The binder, a nanobody, covered a surface of β-strands and adjoining loops on a Calx-beta domain-containing protein from Nostoc sp. 'Peltigera malacea cyanobiont' DB3992. Every structure and outcome described here was a computational prediction, not an experimental measurement.

Target: MTDSLGVATITNDDAPPTISIADVLVKEGTTGMTTNANFVVTLSNEFYQRVIVNYSTSDGTAKESDSDYNFGLGTIIFDYGETSKVISIGVRGDNKVEPNETFFVNIYGAANATFNNNQGVGTIKNDD

Starting binder: EVQLVESGGGLVQAGGSLRLSCVASGITSSKRVIAWYRQPPGNERDWVATIAYDRTLYADSVKGRFTVSRDNAKNTLYLQMNSLEPEDTATYYCWDIKNPIWGQGTLVTVSS

The two are predicted to dock like this:
């Protein structure tokens, strides 16, 4: 009985993906109107298990207590085949002449993934 | 220097309850997003719950059994764990997402 030679090339596509969150520039709307800052969250590759990540906003020079943006807290789930999701954060206009302001979306608590970066910067541009 | 110190762990029988404490110093915990994590023996840390201002989030595995709360006067967070199962056995940590430094944690052992 002759043996057979098997050569296994391990092309491992089973590594957990990395998660990235993009920065966003949004124009401030008219006073009292909300526009959305849409933060795109992407995976480096799809994965056979669900990828779950949490997010929360935090102040920069824009303040939630000043109603410059809406506080966000939640969870994103990537099912099989999905590699892109959007976090929408409401931004309120006040029509004041101000410098551009910033806030952040932080991602944390990932299941089945690691982070490439963990903070997206939202810049609120004055609509003058 | 930000410091979060976990306590209240111990041995408990399945079906029992336990309350963990997380005492904060160097920050005002009511103005932070604090997460609870757990690390089962021989495994990686898993997210359990988050408290941010007056909002909370829970992992599916603990939803309905665990509750996070806050005592602002004591700068302390609590994790109330009910209906404990052997799978809840882990070292539990509280963690400030803006200052991600791990403490010593507190061990919870749930016996069957």
């Amino acid at each position: 009985m002759t043996d057979s030679l098997g050569v296994a090339t391990i092309t491992n596509d089973d590594a957990p993906p990395t998660i990235s969150i993009a920065d966003v520039l949004v124009k401030e709307g008219t006073t009292g109107m909300t526009t959305n800052a849409n933060f795109v969250v992407t995976l480096s590759n799809e994965f056979y298990q669900r990828v779950i990540v949490n997010y929360s906003t935090s102040d920069g020079t824009a303040k939630e207590s000043d109603s410059d943006y809406n506080f966000g807290l939640g969870t994103i789930i990537f099912d099989y085949g999905e590699t892109s999701k959007v976090i929408s954060i409401g931004v309120r206009g006040d029509n004041k002449v101000e410098p551009n302001e910033t806030f952040f979306v932080n991602i944390y608590g990932a299941a089945n993934a690691t982070f490439n970066n963990n903070q997206g910067v939202g810049t609120i541009k004055n609509d003058d | 220097e930000v410091q979060l110190v976990e306590s209240g762990g111990g041995l408990v029988q399945a079906g029992g309850s336990l309350r963990l404490s997380c005492v904060a110093s160097g920050i005002t915990s009511s103005k932070r997003v604090i997460a609870w994590y757990r690390q089962p023996p021989g495994n990686e840390r898993d997210w359990v719950a988050t408290i941010a201002y007056d909002r909370t989030l829970y992992a599916d595995s603990v939803k309905g059994r665990f509750t996070v709360s806050r005592d602002n006067a004591k700068n302390t967070l609590y994790l109330q764990m009910n209906s404990l199962e052997p799978e809840d056995t882990a070292t539990y940590y509280c963690w400030d997402i803006k200052n991600p430094i791990w403490g010593q944690g507190t061990l919870v052992t749930v016996s069957s």

Numbering ran sequentially along each chain, not by an antibody scheme. Initially, CDR2 lay against target Phe71, Leu73, Gly74 and Tyr108, CDR3 against target Ser58, Asn106 and Tyr108, and CDR1 against target Ser56. The framework met target Asn54, Tyr108 and Gly109. Each binder mutant was compared with the template, the best design up to that point.

## Mutant 1: Ile97Tyr

Binder Ile97, in CDR3, packed against target Asn106 and Tyr108. Introduced into this binder, Ile97Tyr was a large setback for predicted binding. The mutant could not be placed reliably, perhaps because the ring was too bulky for this strand surface.

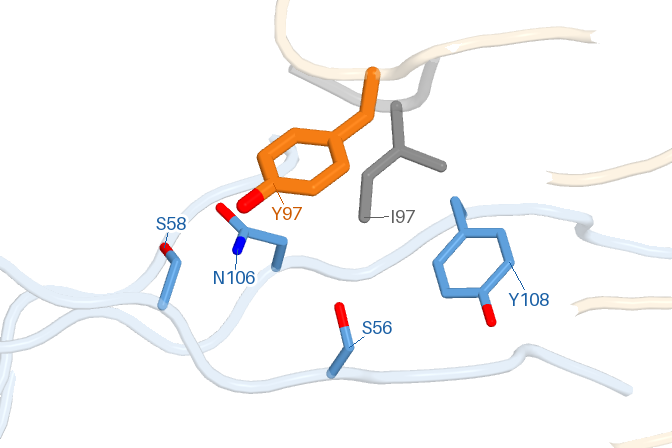
Ile97Tyr overlaid on the template's pose near target Asn106 and Tyr108, with the old side chain gray, the new one orange and target residues blue. In every panel, a dashed line is a polar contact in that particular model; the description keeps to bonds found in a majority of the models.

## Mutant 2: Lys31His and Pro100Lys

Neither binder Lys31 (CDR1) nor Pro100 (CDR3) made steady target contact. The computed call on the pair was better. His31 grazed target Glu64, and Lys100 brushed target Asn106, Asn118 and Gln119. Binder Trp95 gained packing on target Tyr108, while binder Val33 left target Ser56. Added polar contact may have helped, but neither mutation could be credited alone. This mutant became the template.

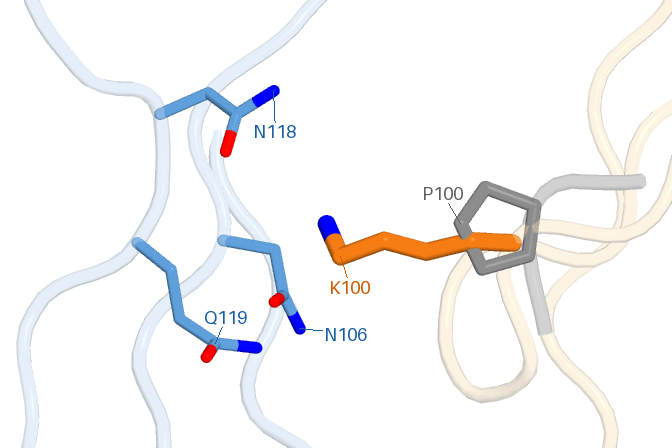
Pro100Lys near target Asn106, Asn118 and Gln119, with the old binder overlaid on the new pose.

## Mutant 3: Arg55Gln

Binder Arg55, in CDR2, packed on target Leu73 and hydrogen-bonded to its backbone. Upon Arg55Gln, the complex was predicted to form about as readily. Glutamine kept the packing without the hydrogen bond, suggesting that the bond and the charge were dispensable. The template was retained.

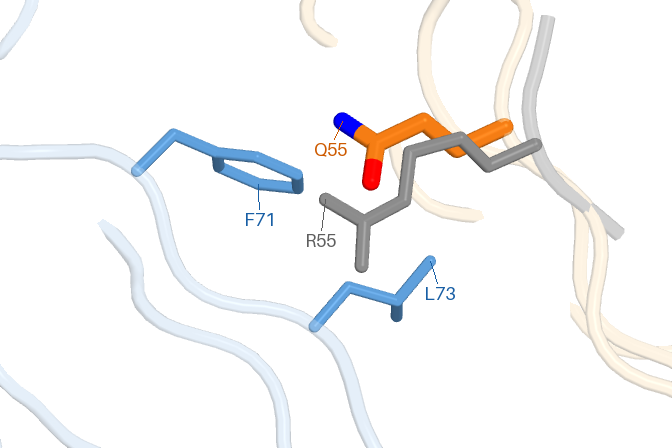
Arg55Gln beside target Phe71 and Leu73.

## Mutant 4: Ile97Tyr

In the updated template, binder Ile97 still rested on target Asn106 and Tyr108. Introduced here, Ile97Tyr was again a major setback for modelled binding. No dependable pose emerged, consistent with limited room.

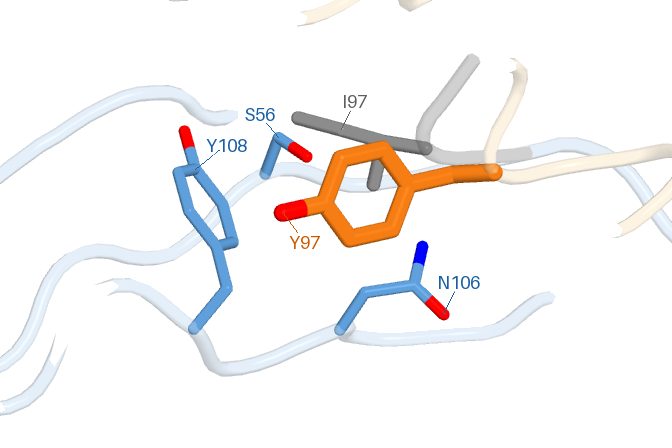
Ile97Tyr beside target Ser56, Asn106 and Tyr108.

## Mutant 5: Arg55Phe

Binder Arg55 contacted target Leu73 through packing and a backbone hydrogen bond. For Arg55Phe, the computed call was far worse. The binder's placement became uncertain, possibly because a rigid ring could not adapt as arginine and glutamine did.

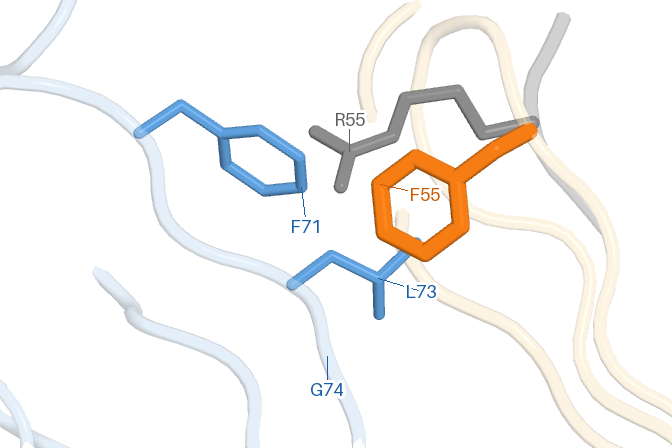
Arg55Phe overlaid on the template's pose near target Phe71, Leu73 and Gly74.

## Mutant 6: Arg55Ile

Isoleucine next replaced the same binder arginine beside target Leu73. Upon Arg55Ile, the complex was expected to form less readily. The binder adopted a different pose, with Ile55 against target Arg50 and Ile52. A branched, nonpolar side chain apparently suited the original site poorly.

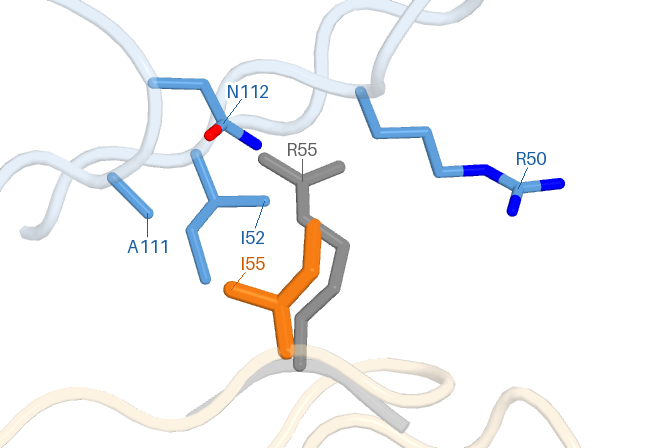
Arg55Ile near target Arg50 and Ile52, with the old binder overlaid on the new pose.

## Mutant 7: Val33Pro

Binder Val33, in CDR1, now packed on target Phe71. Introduced into this binder, Val33Pro was an improvement for predicted binding. Pro33 rested on target Ser56, binder Arg55 gained packing on target Phe71, and binder Lys98 hydrogen-bonded to the backbone of target Asp59. Proline restricts the backbone and may have settled the neighboring loops. The mutation was carried forward.

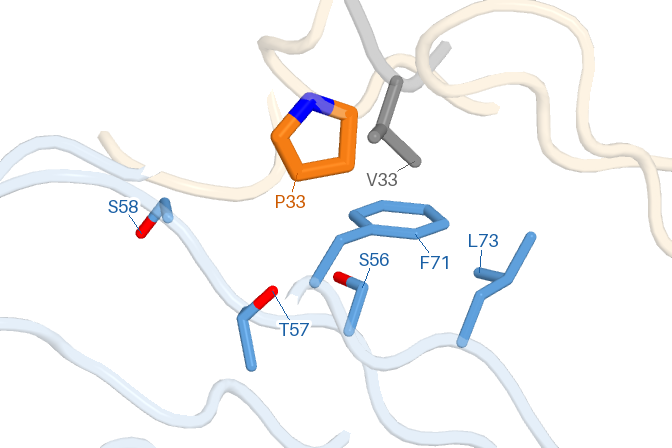
Val33Pro near target Ser56, Ser58 and Phe71.

## Mutant 8: Leu57Tyr

Binder Leu57, in CDR2, lay on target Leu73 and Gly74. The modelled call for Leu57Tyr was much worse. No reliable pose was found. Glycine lets a partner approach the strand closely, and tyrosine was probably too large for that fit.

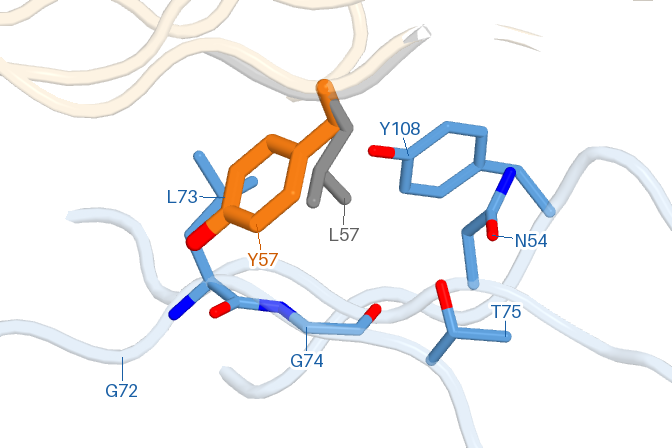
Leu57Tyr overlaid on the template's pose near target Asn54, Leu73 and Gly74.

## Mutant 9: Ile97Pro

Binder Ile97 spanned target Asn106 and Tyr108. Upon Ile97Pro, the complex was predicted to form far less readily. Pro97 touched only target Asn106, although binder Tyr37 gained packing on target Gly109. Lost contact with the aromatic ring, or a distorted CDR3 backbone, may have been responsible.

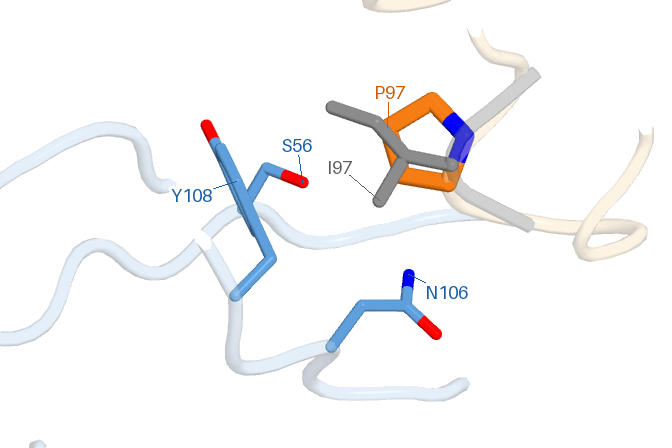
Ile97Pro beside target Ser56, Asn106 and Tyr108.

## Mutant 10: Ile97Val

This mutation removed a carbon from binder Ile97, which packed on target Asn106 and Tyr108. Introduced into the template, Ile97Val improved computed binding. Valine kept the same partners, and binder Leu57 additionally reached target Asn54. The smaller, still β-branched side chain perhaps allowed closer seating. This mutant became the template.

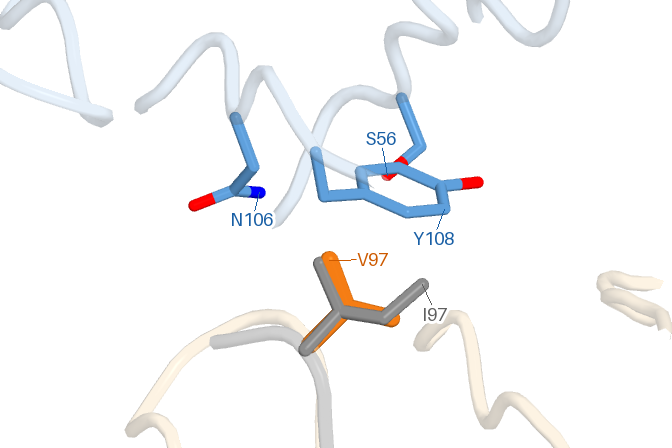
Ile97Val beside target Ser56, Asn106 and Tyr108.

## Mutant 11: Tyr53Arg and Val97Ile

Binder Tyr53, in CDR2, hydrogen-bonded to Glu64 in a target helix and packed on it and target Phe71. Binder Val97 touched target Asn106 and Tyr108. The predicted call on the pair was no real difference. Arg53 formed a salt bridge with target Glu64 and stayed on Phe71, while Ile97 kept valine's partners. Binder His31 left target Asp59 and hydrogen-bonded to Glu64, and binder Pro33 reached target Ser58. Opposing effects may have cancelled, and the template was retained.

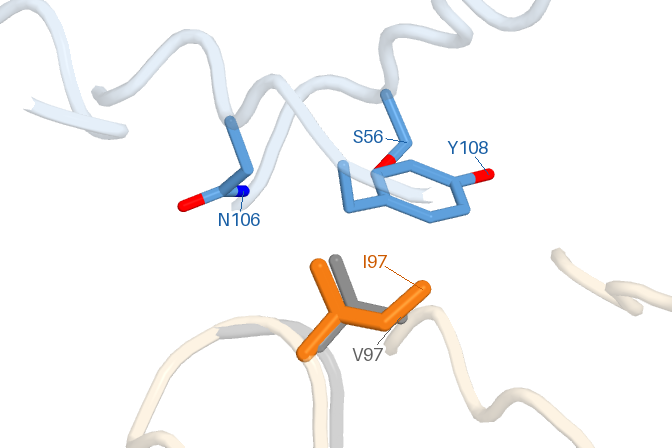
Val97Ile beside target Ser56, Asn106 and Tyr108.

## Mutant 12: Thr50Met

Binder Thr50, in CDR2, packed against target Tyr108 and hydrogen-bonded to it. Upon Thr50Met, the complex was expected to form much less readily. The mutant could not be positioned with confidence. Methionine lacks the hydroxyl and probably also crowded the site.

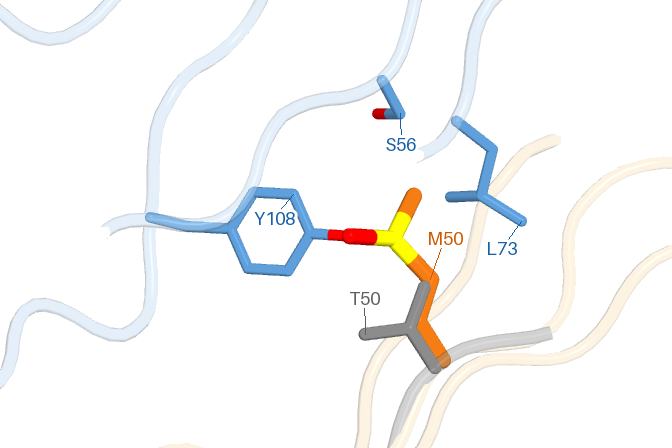
Thr50Met near target Ser56, Leu73 and Tyr108.

## Mutant 13: Arg55Thr and Lys100Tyr

Binder Arg55 packed on target Phe71 and Leu73 and bonded to the latter's backbone. Binder Lys100 hydrogen-bonded to target Asn106 and touched Asn118. Introduced together, the mutations were a large setback for predicted binding. Thr55 kept only the packing, and Tyr100 packed on and hydrogen-bonded to target Asn118, leaving Asn106. Binder Thr50 reached target Leu73, but binder Lys98 lost its backbone hydrogen bond to target Gln119. Blame could not be assigned to either mutation alone.

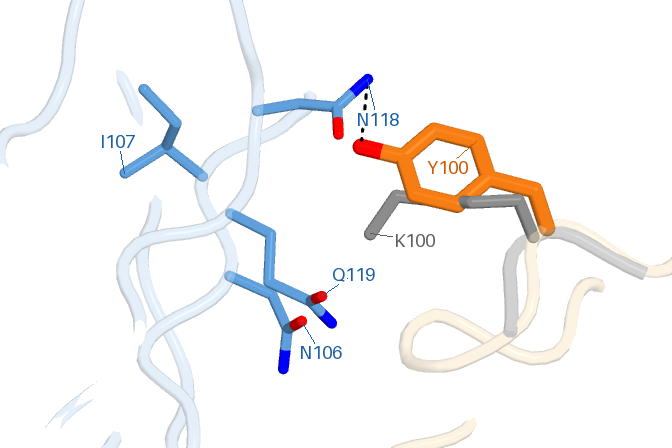
Lys100Tyr near target Asn106, Asn118 and Gln119.

## Mutant 14: Leu57Asn

Binder Leu57 covered target Asn54, Leu73 and Gly74. For Leu57Asn, the computed call was far worse. Asn57 touched target Leu73 and hydrogen-bonded to Thr75. Despite some new packing elsewhere, binder Trp47 left target Gly109, and binder Tyr53 and Arg55 lost their hydrogen bonds. A polar amide evidently could not replace leucine's nonpolar cover.

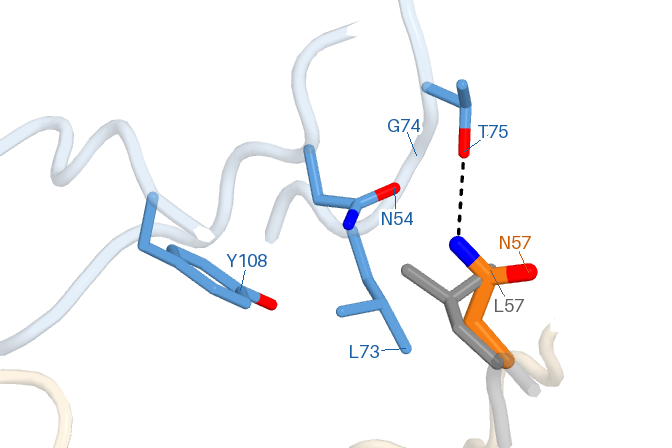
Leu57Asn near target Asn54, Leu73, Gly74 and Thr75.

## Mutant 15: Lys100Gln

Binder Lys100 hydrogen-bonded to target Asn106 and lay against Asn118. Upon Lys100Gln, the complex was predicted to form about as readily. Gln100 hydrogen-bonded to target Asn118 instead, suggesting that a neutral polar group sufficed. Binder Thr50 reached target Leu73, while binder His31 left target Asp59 and binder Tyr53 lost its bond to target Glu64. The template was retained.

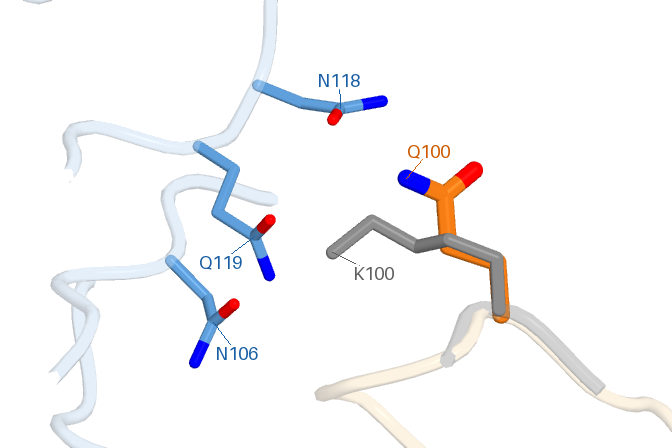
Lys100Gln near target Asn106, Asn118 and Gln119.

## Mutant 16: Val97Met

Binder Val97 sat against target Asn106 and Tyr108. Introduced into this binder, Val97Met was a severe setback for modelled binding. Met97 touched only target Tyr108, and binder His31 lost target Asp59 and Glu64. The longer side chain may have shifted the binder.

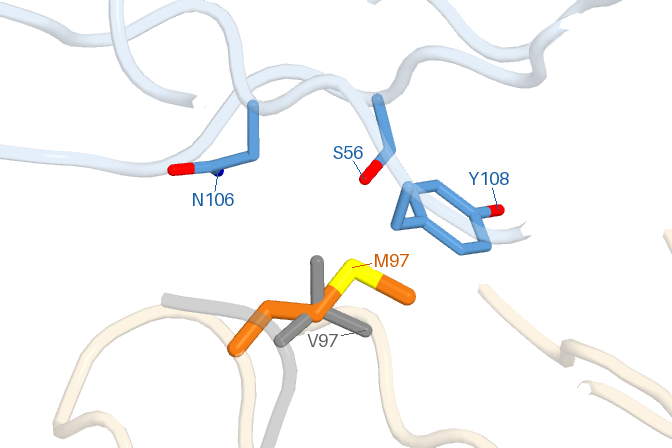
Val97Met beside target Ser56, Asn106 and Tyr108.

## Mutant 17: Val97Leu

Leucine replaced binder Val97 on target Asn106 and Tyr108. The predicted call for Val97Leu was much worse. Leu97 kept only target Tyr108, and binder His31 again left target Asp59 and Glu64. Since the isomer isoleucine was accommodated, branching position probably mattered more than size alone.

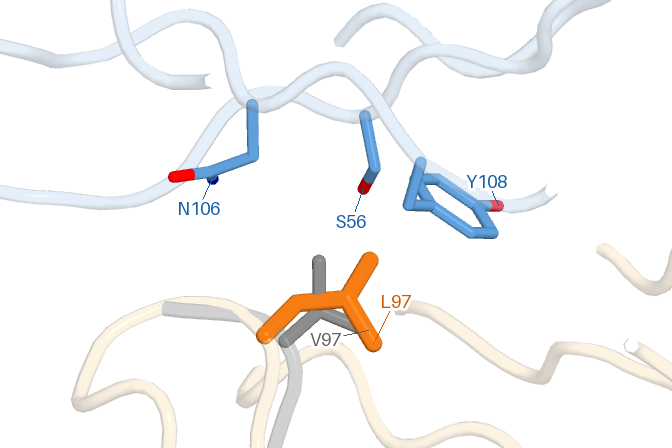
Val97Leu beside target Ser56, Asn106 and Tyr108.

## The best design and the target's preferences

Mutant 10 was the best overall, carrying Lys31His, Val33Pro, Ile97Val and Pro100Lys. Its interface was modelled with confidence, and its predicted binding was far better than the starting binder's.

Final binder: EVQLVESGGGLVQAGGSLRLSCVASGITSSHRPIAWYRQPPGNERDWVATIAYDRTLYADSVKGRFTVSRDNAKNTLYLQMNSLEPEDTATYYCWDVKNKIWGQGTLVTVSS

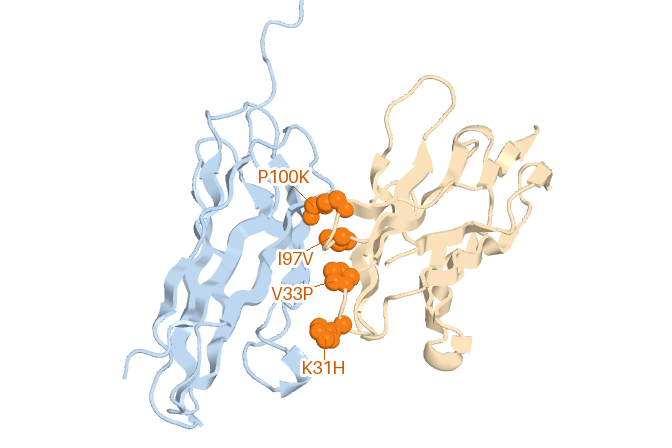
The final complex, with the target pale blue, the binder pale orange and side chains differing from the start as orange spheres.

The predictions favored a close fit around target Tyr108, which met binder Trp47, Thr50, Trp95 and Val97. Binder position 97 called for a β-branched aliphatic residue, preferably valine, spanning target Asn106 and Tyr108. The small hydroxyl-bearing threonine was preferred at binder position 50, leucine at 57 over target Leu73 and Gly74, and proline at 33 over target Ser56.

The polar margins appeared more permissive. Long, flexible arginine or glutamine suited binder position 55, and lysine or glutamine suited 100. Binder His31 and Tyr53 engaged target Glu64 and Phe71, and binder Lys98 reached target Asp59 and Gln119, though these were not tested singly. In the binder, the predictions argued against tyrosine, proline, methionine or leucine at 97, methionine at 50, tyrosine or asparagine at 57, and phenylalanine or isoleucine at 55.